Client: Which surface of the target does this antibody Fv cover? The target is the CRISPR-associated endonuclease Cas2 from Frankiaceae.

Target sequence: MTEPDGRFLVSFDVSSDRRRRKVATALERHGPKVLRSVYDLDLSVGRLDRLAARLTGLVEPDDHIVIVPYCPRCRQ

Starting design: VH: QVQLQESGPGLVKPSETLSLTCTVSGYFIKDDDQLNWIRQPFGKGLEWMGYITGKNIMVFNPSLKNRVTISRDTSKNQFSLKLSSVTAADTAVYYCARVRRKYHDAYWGQGTTVTVSS VL: DIQMTQSPSSLSASVGDRVTITCRASQDISNYLNWYQQKPGKAPKLLIYYASSLQSGVPSRFSGSGSGTDYTFTISSLQPEDIATYFCQQDYQVLATFGGGTKLEIK

Predicted structure:
Amino acid sequence: MTEPDGRFLVSFDVSSDRRRRKVATALERHGPKVLRSVYDLDLSVGRLDRLAARLTGLVEPDDHIVIVPYCPRCRQ
Amino acid sequence: QVQLQESGPGLVKPSETLSLTCTVSGYFIKDDDQLNWIRQPFGKGLEWMGYITGKNIMVFNPSLKNRVTISRDTSKNQFSLKLSSVTAADTAVYYCARVRRKYHDAYWGQGTTVTVSS
Amino acid sequence: DIQMTQSPSSLSASVGDRVTITCRASQDISNYLNWYQQKPGKAPKLLIYYASSLQSGVPSRFSGSGSGTDYTFTISSLQPEDIATYFCQQDYQVLATFGGGTKLEIK
């Protein structure tokens, strides 16, 4: 059985243009860009864990990636 | 074997920043570990605040957005919580926990009480 | 958010009694349900994961069952060292939520 699906907003502040492009490329596979440096992803919990591991290989200590789970049907 | 222990000031003034540290012993934090903060306000249920991975990927509860920062200190095998602009509603017992979903394990600290008061 | 309703909030029983605690989720969580024990002054300890799987080192008197929205935690023969608060936690979403807890005391 597949893991439960989830929705996530991902924002990032990455200082290197090269690393920023690599981060954006990794996120684009899972959902659209909705604002500058913000992506709206549709992932299972297991796929989120794997994405976090991939992003770990792309970032440096001064970079910031923040992931927020949300409910698309919920208001406020 | 694996032990987590919270530390930090037990009293914080309103509008200031609550700051706690979790020290991990018996285990070295791995890059993909999920290092969580959970709290329990007095008389209320437990509330998951968020986690950080060993490489500074943060995932946090949207109800606490903009106020929560989670960070780590690799050299000290520690991770920390900062909660900004605190009010009396942030008075709670605060726990740290290491979760490894692949191995079905979770190790929690004993908790530390933080009171927000003038 | 998935709401977890746990009952009872407190329970008093004798050594040797069978103890049952329930959790109900506001939606189907497909057995992604954990049970924790927290003894006074101690860290919470994971006892059961995925509704019914016993964590390593946990005595066999502890068990879990259920599916969908309704889950049950059972102690088959209560021991004096089982004084604790027990709580459930759904693991279905990244946004974990918890039952309100059951404080268990020995008569």

Consultant: It covers a helix and a neighbouring strand. Heavy CDR-H2 pairs backbone to backbone with the strand at target I65 and I67, while heavy Q34 and R101 engage target D49 on the helix. Light V94 sits against target F8, V45 and L48. Numbering is sequential along each chain. None of these antibodies has been made or assayed, so structures and binding effects alike are predictions.

Client: With the starting design as the parent, what does heavy M to V at position 58 do?

Consultant: Computed binding goes down. Heavy M58 makes backbone hydrogen bonds to target I65 and I67 and rests on V66. Valine is shorter and branches near the backbone, which may disturb that fit, but the mutant has no reliable model to confirm it. The parent stays.

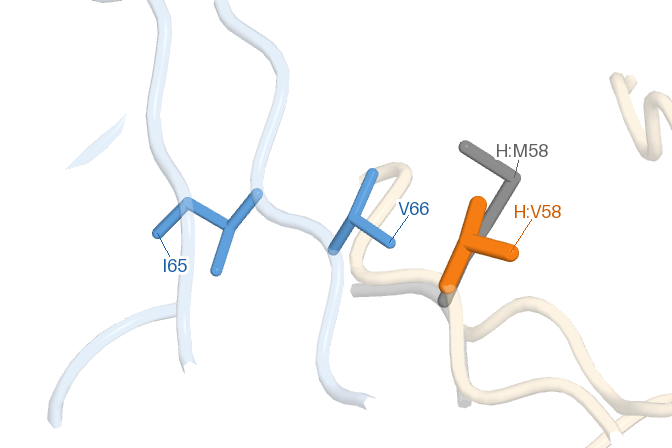
Heavy M to V at position 58 beside target I65 and V66, with the old side chain gray, the new one orange and target residues blue. Here and below, any dashes link polar atoms that lie close in one sampled model; some don't hold up in repeat predictions, and the text doesn't count them.

Client: How about heavy K to R at position 55 with heavy R to Q at position 101?

Consultant: This mutant is predicted to bind worse and is dropped. In the parent, heavy K55 touches target T56, and heavy R101 in CDR-H3 lies against target V45 and forms a salt bridge with D49. The new contacts are uncertain. Neutral glutamine cannot keep a salt bridge, though either substitution could be responsible.

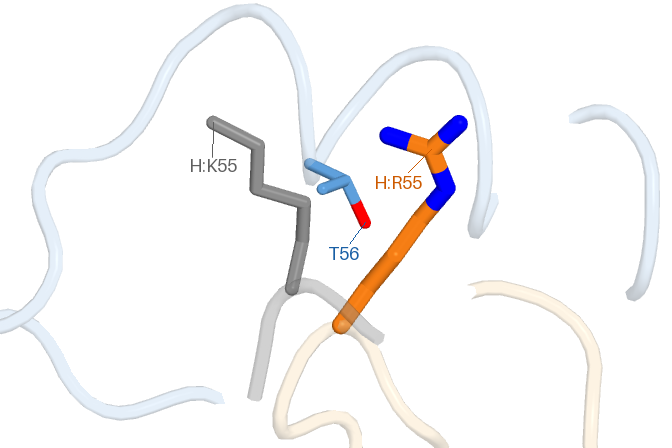
Heavy K to R at position 55, with target T56.

Client: And heavy Y to H at position 51, heavy V to R at position 59 and light Y to W at position 92?

Consultant: That is expected to be a weaker binder, so the parent stands. Heavy Y51 grazes target L48 and D49, heavy V59 meets target I67, and light Y92 meets target P4. The mutant cannot be placed with confidence. A charge beside nonpolar I67 may be costly, but its effect is not isolated.

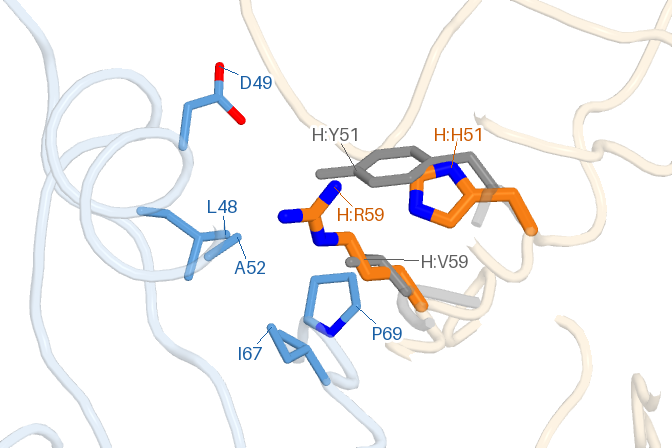
Heavy V to R at position 59 and Y to H at position 51, with target L48, D49, I67 and P69.

Client: What comes of heavy D to E at position 32?

Consultant: Computed binding is about the same. Neither acidic side chain holds a lasting contact with the target from this CDR-H1 position, and the parent keeps its aspartate.

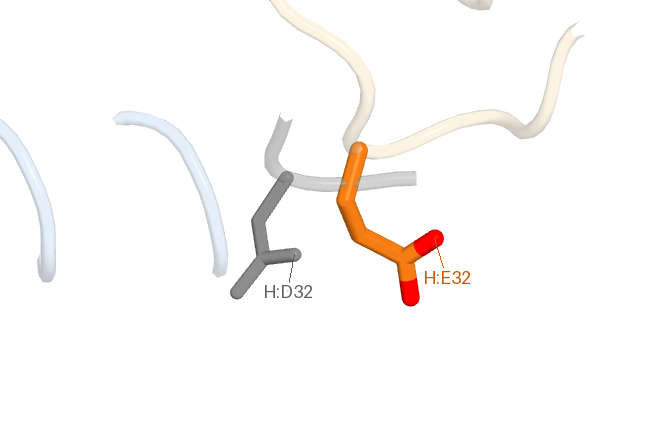
Heavy D to E at position 32, with no target residue near enough to draw.

Client: What about light A to P at position 96?

Consultant: It is predicted to bind worse, so alanine remains. Light A96 in CDR-L3 has no persistent target contact, and the mutant's placement is unclear, so contacts do not explain the result. Proline might constrain the loop unfavorably.

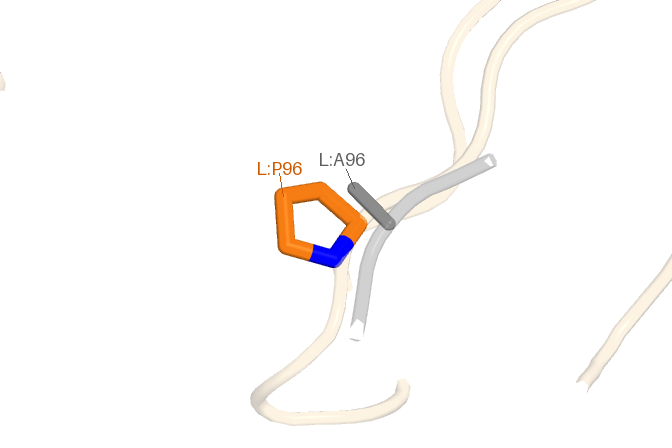
Light A to P at position 96, with no target residue within drawing range.

Client: Take heavy N to H at position 56 with heavy I to V at position 57.

Consultant: Computed binding goes up, and this mutant becomes the parent. Heavy N56 only brushes target P61 and I65, whereas histidine rests on P61, hydrogen-bonds to its backbone and pairs backbone to backbone with I65. Heavy V57 keeps target L55 and I65, trading I67 for A52 and T56. Elsewhere, heavy D32 reaches target A53, and heavy T53 gains packing and a hydrogen bond with target T56. CDR-H2 seems to settle more closely, though neither substitution can take sole credit.

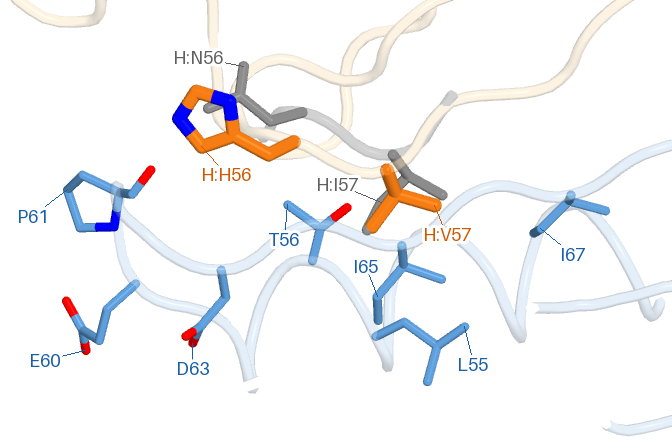
Heavy I to V at position 57 and N to H at position 56, with target L55, T56, P61 and I65.

Client: How do heavy Y to W at position 51 and heavy V to Y at position 59 fare?

Consultant: The mutant is expected to be a far weaker binder and is set aside. The parent's heavy Y51 skims target L48, D49 and A52, and heavy V59 lies on target I67 and P69. Two larger side chains may crowd the interface, although no dependable structure shows this.

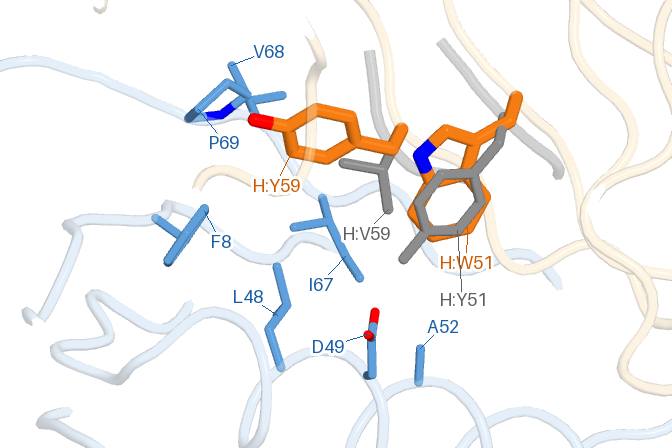
Heavy V to Y at position 59 and Y to W at position 51, with target L48, D49, A52, I67 and P69.

Client: And heavy H to L at position 56?

Consultant: Computed binding falls, so histidine stays. Leucine's contacts are unresolved, but its side chain cannot hydrogen-bond to the backbone of target P61. That target loop may prefer a polar partner.

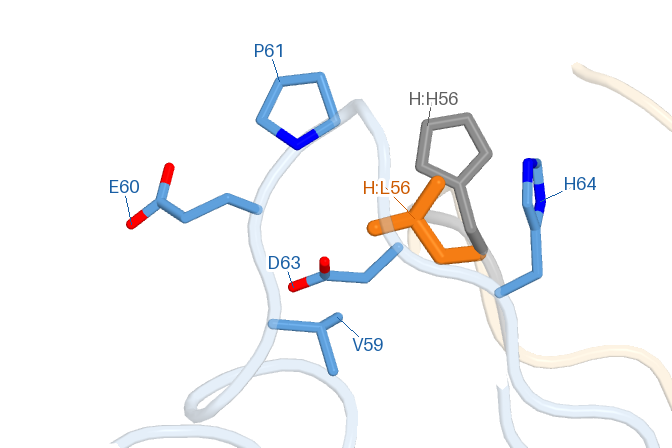
Heavy H to L at position 56, with target E60, P61, D63 and H64.

Client: What does heavy V to L at position 59 give?

Consultant: It is predicted to bind better and is the new parent. Valine contacts target I67 and P69, leucine only I67, so the contacts alone do not account for the gain. Leucine may simply fit that nonpolar patch more comfortably.

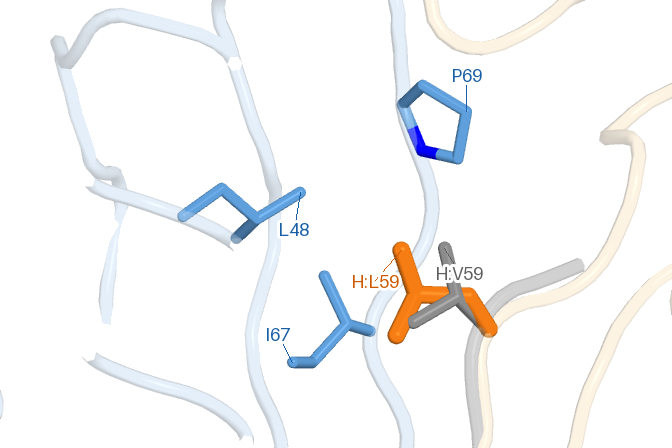
Heavy V to L at position 59, with target L48, I67 and P69.

Client: What of heavy D to E at position 32 with heavy H to N at position 56?

Consultant: Computed binding holds roughly level, and the parent is retained. Heavy E32 loses aspartate's contact with target A53. In this parent, heavy H56 leans on target P61 and H64. Asparagine keeps H64 and the I65 pairing, and hydrogen-bonds to the backbones of P61 and D63. Gains and losses may cancel, or both may be small.

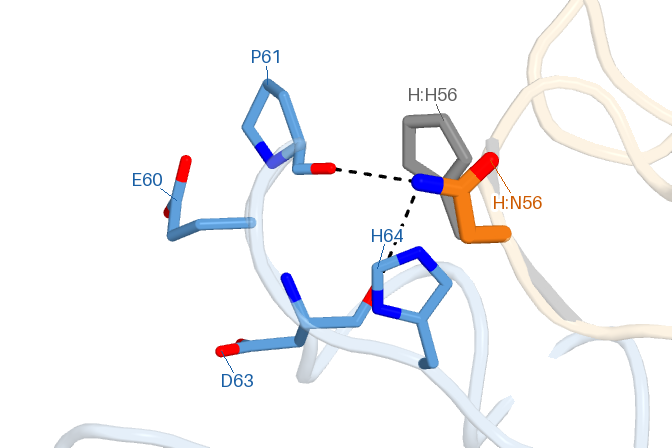
Heavy H to N at position 56, with target E60, P61, D63 and H64.

Client: Consider heavy V to I at position 57, heavy M to S at position 58 and light L to Q at position 95.

Consultant: This one is predicted to bind far worse and is not kept. In the parent, heavy V57 nestles among target A52, L55, T56 and I65, heavy M58 touches target H64 while pairing with the strand, and light L95 has no stable target contact. Without a trustworthy model of the mutant, the loss cannot be traced to one substitution.

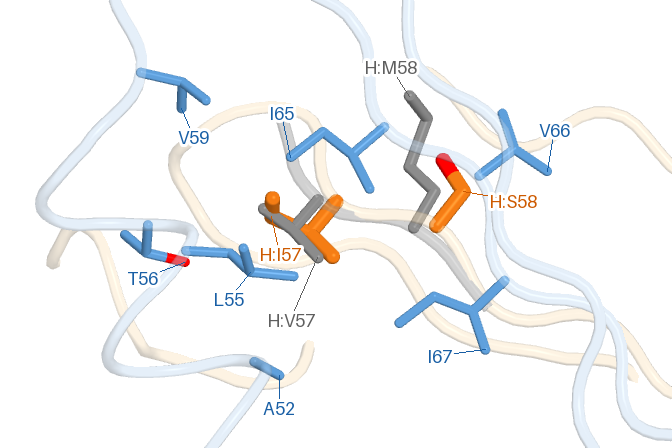
Heavy V to I at position 57 and M to S at position 58, with target L55, T56, I65, V66 and I67.

Client: And heavy T to S at position 53?

Consultant: Computed binding goes down sharply, leaving the parent in place. Heavy T53 both hydrogen-bonds to target T56 and presses against it. Serine's contacts are unknown, but it keeps the hydroxyl and lacks the methyl, which suggests that the branched shape matters.

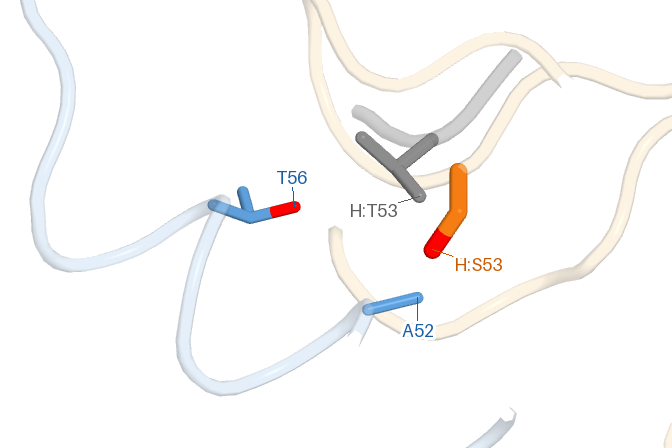
Heavy T to S at position 53, with target A52 and T56.

Client: How about heavy T to V at position 53, heavy H to N at position 56 and heavy L to V at position 59?

Consultant: This is expected to be a much stronger binder, and it takes over as parent. Heavy V53 stays against target T56 without the hydrogen bond, again suggesting that shape outweighs the hydroxyl. Heavy N56 swaps histidine's packing on target P61 and H64 for D63, bonds to the backbones of E60, P61 and D63, and still pairs with I65. Heavy V59 keeps target I67. Heavy R101 adds packing on target D49, while heavy D32 and K55 lose target A53 and T56, respectively. The credit belongs to the combination.

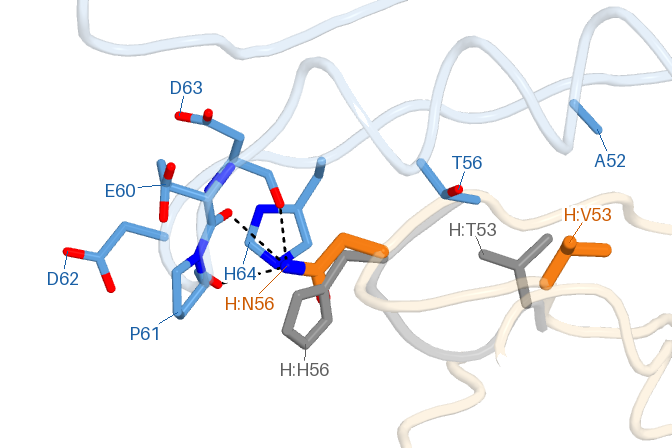
Heavy H to N at position 56 and T to V at position 53, with target T56, E60, P61 and D63.

Client: What about heavy N to Y at position 56, light V to L at position 94 and light L to N at position 95?

Consultant: Computed binding drops steeply, so none is adopted. Heavy Y56 keeps the pairing with target I65 and lies across V59, E60 and P61, but asparagine's hydrogen bonds to that loop vanish. Heavy R101 also loses its packing on target D49. Both light positions keep their partners, making the tyrosine the likeliest cause, though an unproven one.

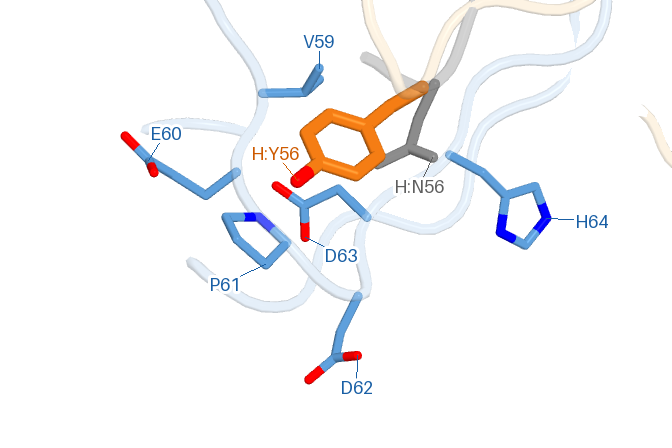
Heavy N to Y at position 56, with target V59, E60, P61 and D63.

Client: And heavy G to Y at position 54, heavy V to I at position 57 and heavy M to S at position 58?

Consultant: The mutant is predicted to bind better and is carried forward. Where glycine hardly reaches target T56, heavy Y54 covers A52, A53 and T56. Heavy I57 gives up target A52, and heavy S58 loses target H64 but keeps the strand pairing. Heavy W48 and V59 gain target P69, and heavy K55 gains P61, while heavy V53 leaves T56 and light V94 leaves L48. The same substitutions at 57 and 58 appear in an earlier mutant predicted to bind far worse. The tyrosine may make the difference, but the parent and light position 95 differ too.

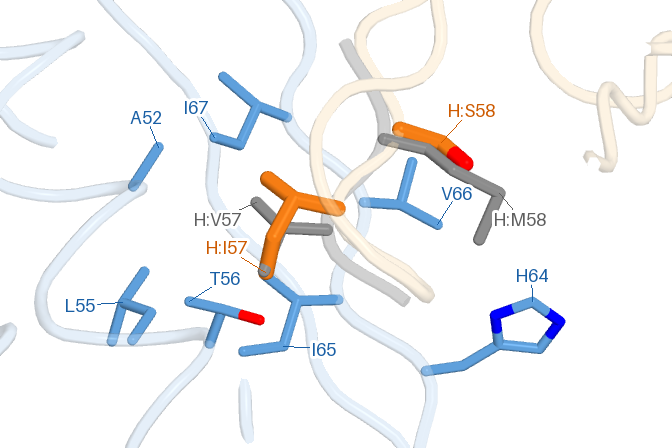
Heavy V to I at position 57 and M to S at position 58, with target A52, L55, T56, H64, I65 and I67.

Client: Which design is best overall?

Consultant: That last mutant, which is expected to be a far stronger binder than the start. Its net changes are heavy V53, Y54 and S58, all in CDR-H2.

Final design: VH: QVQLQESGPGLVKPSETLSLTCTVSGYFIKDDDQLNWIRQPFGKGLEWMGYIVYKNISVFNPSLKNRVTISRDTSKNQFSLKLSSVTAADTAVYYCARVRRKYHDAYWGQGTTVTVSS VL: DIQMTQSPSSLSASVGDRVTITCRASQDISNYLNWYQQKPGKAPKLLIYYASSLQSGVPSRFSGSGSGTDYTFTISSLQPEDIATYFCQQDYQVLATFGGGTKLEIK

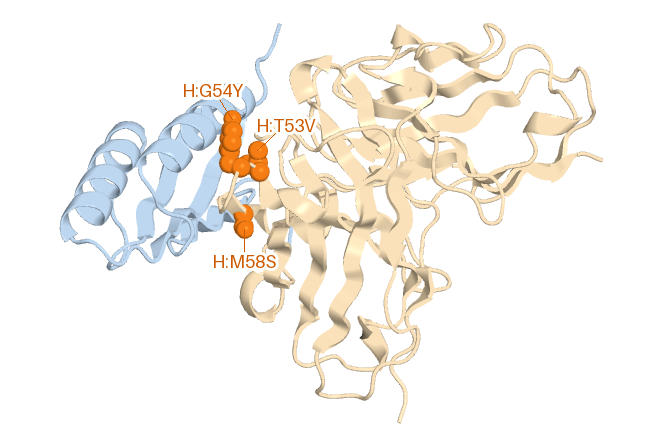
The whole final complex, with the target pale blue, the binder pale orange and side chains that differ from the start as orange spheres.

Client: So what does this target want from a binder?

Consultant: The predictions favor a CDR-H2 whose backbone, at heavy positions 56, 58 and 60, pairs with target I65 and I67. Around that pairing, they favor a small branched residue at heavy 53, a polar one such as asparagine at 56 facing the target's loop backbone, and medium aliphatic side chains at 57 and 59. Tyrosine at heavy 54 covers the helix, and serine at 58 is supported only in that combination. Heavy Q34 and R101 supply a hydrogen bond and a positive charge for target D49, while light V94 fills a nonpolar patch by target F8 and V45.

The predictions disfavor heavy S53, L56 and V58 and light P96, each as a single substitution. Less certainly, since the evidence comes from combinations, they argue against tyrosine at heavy 56, arginine or tyrosine at heavy 59, and replacing heavy Y51 or R101.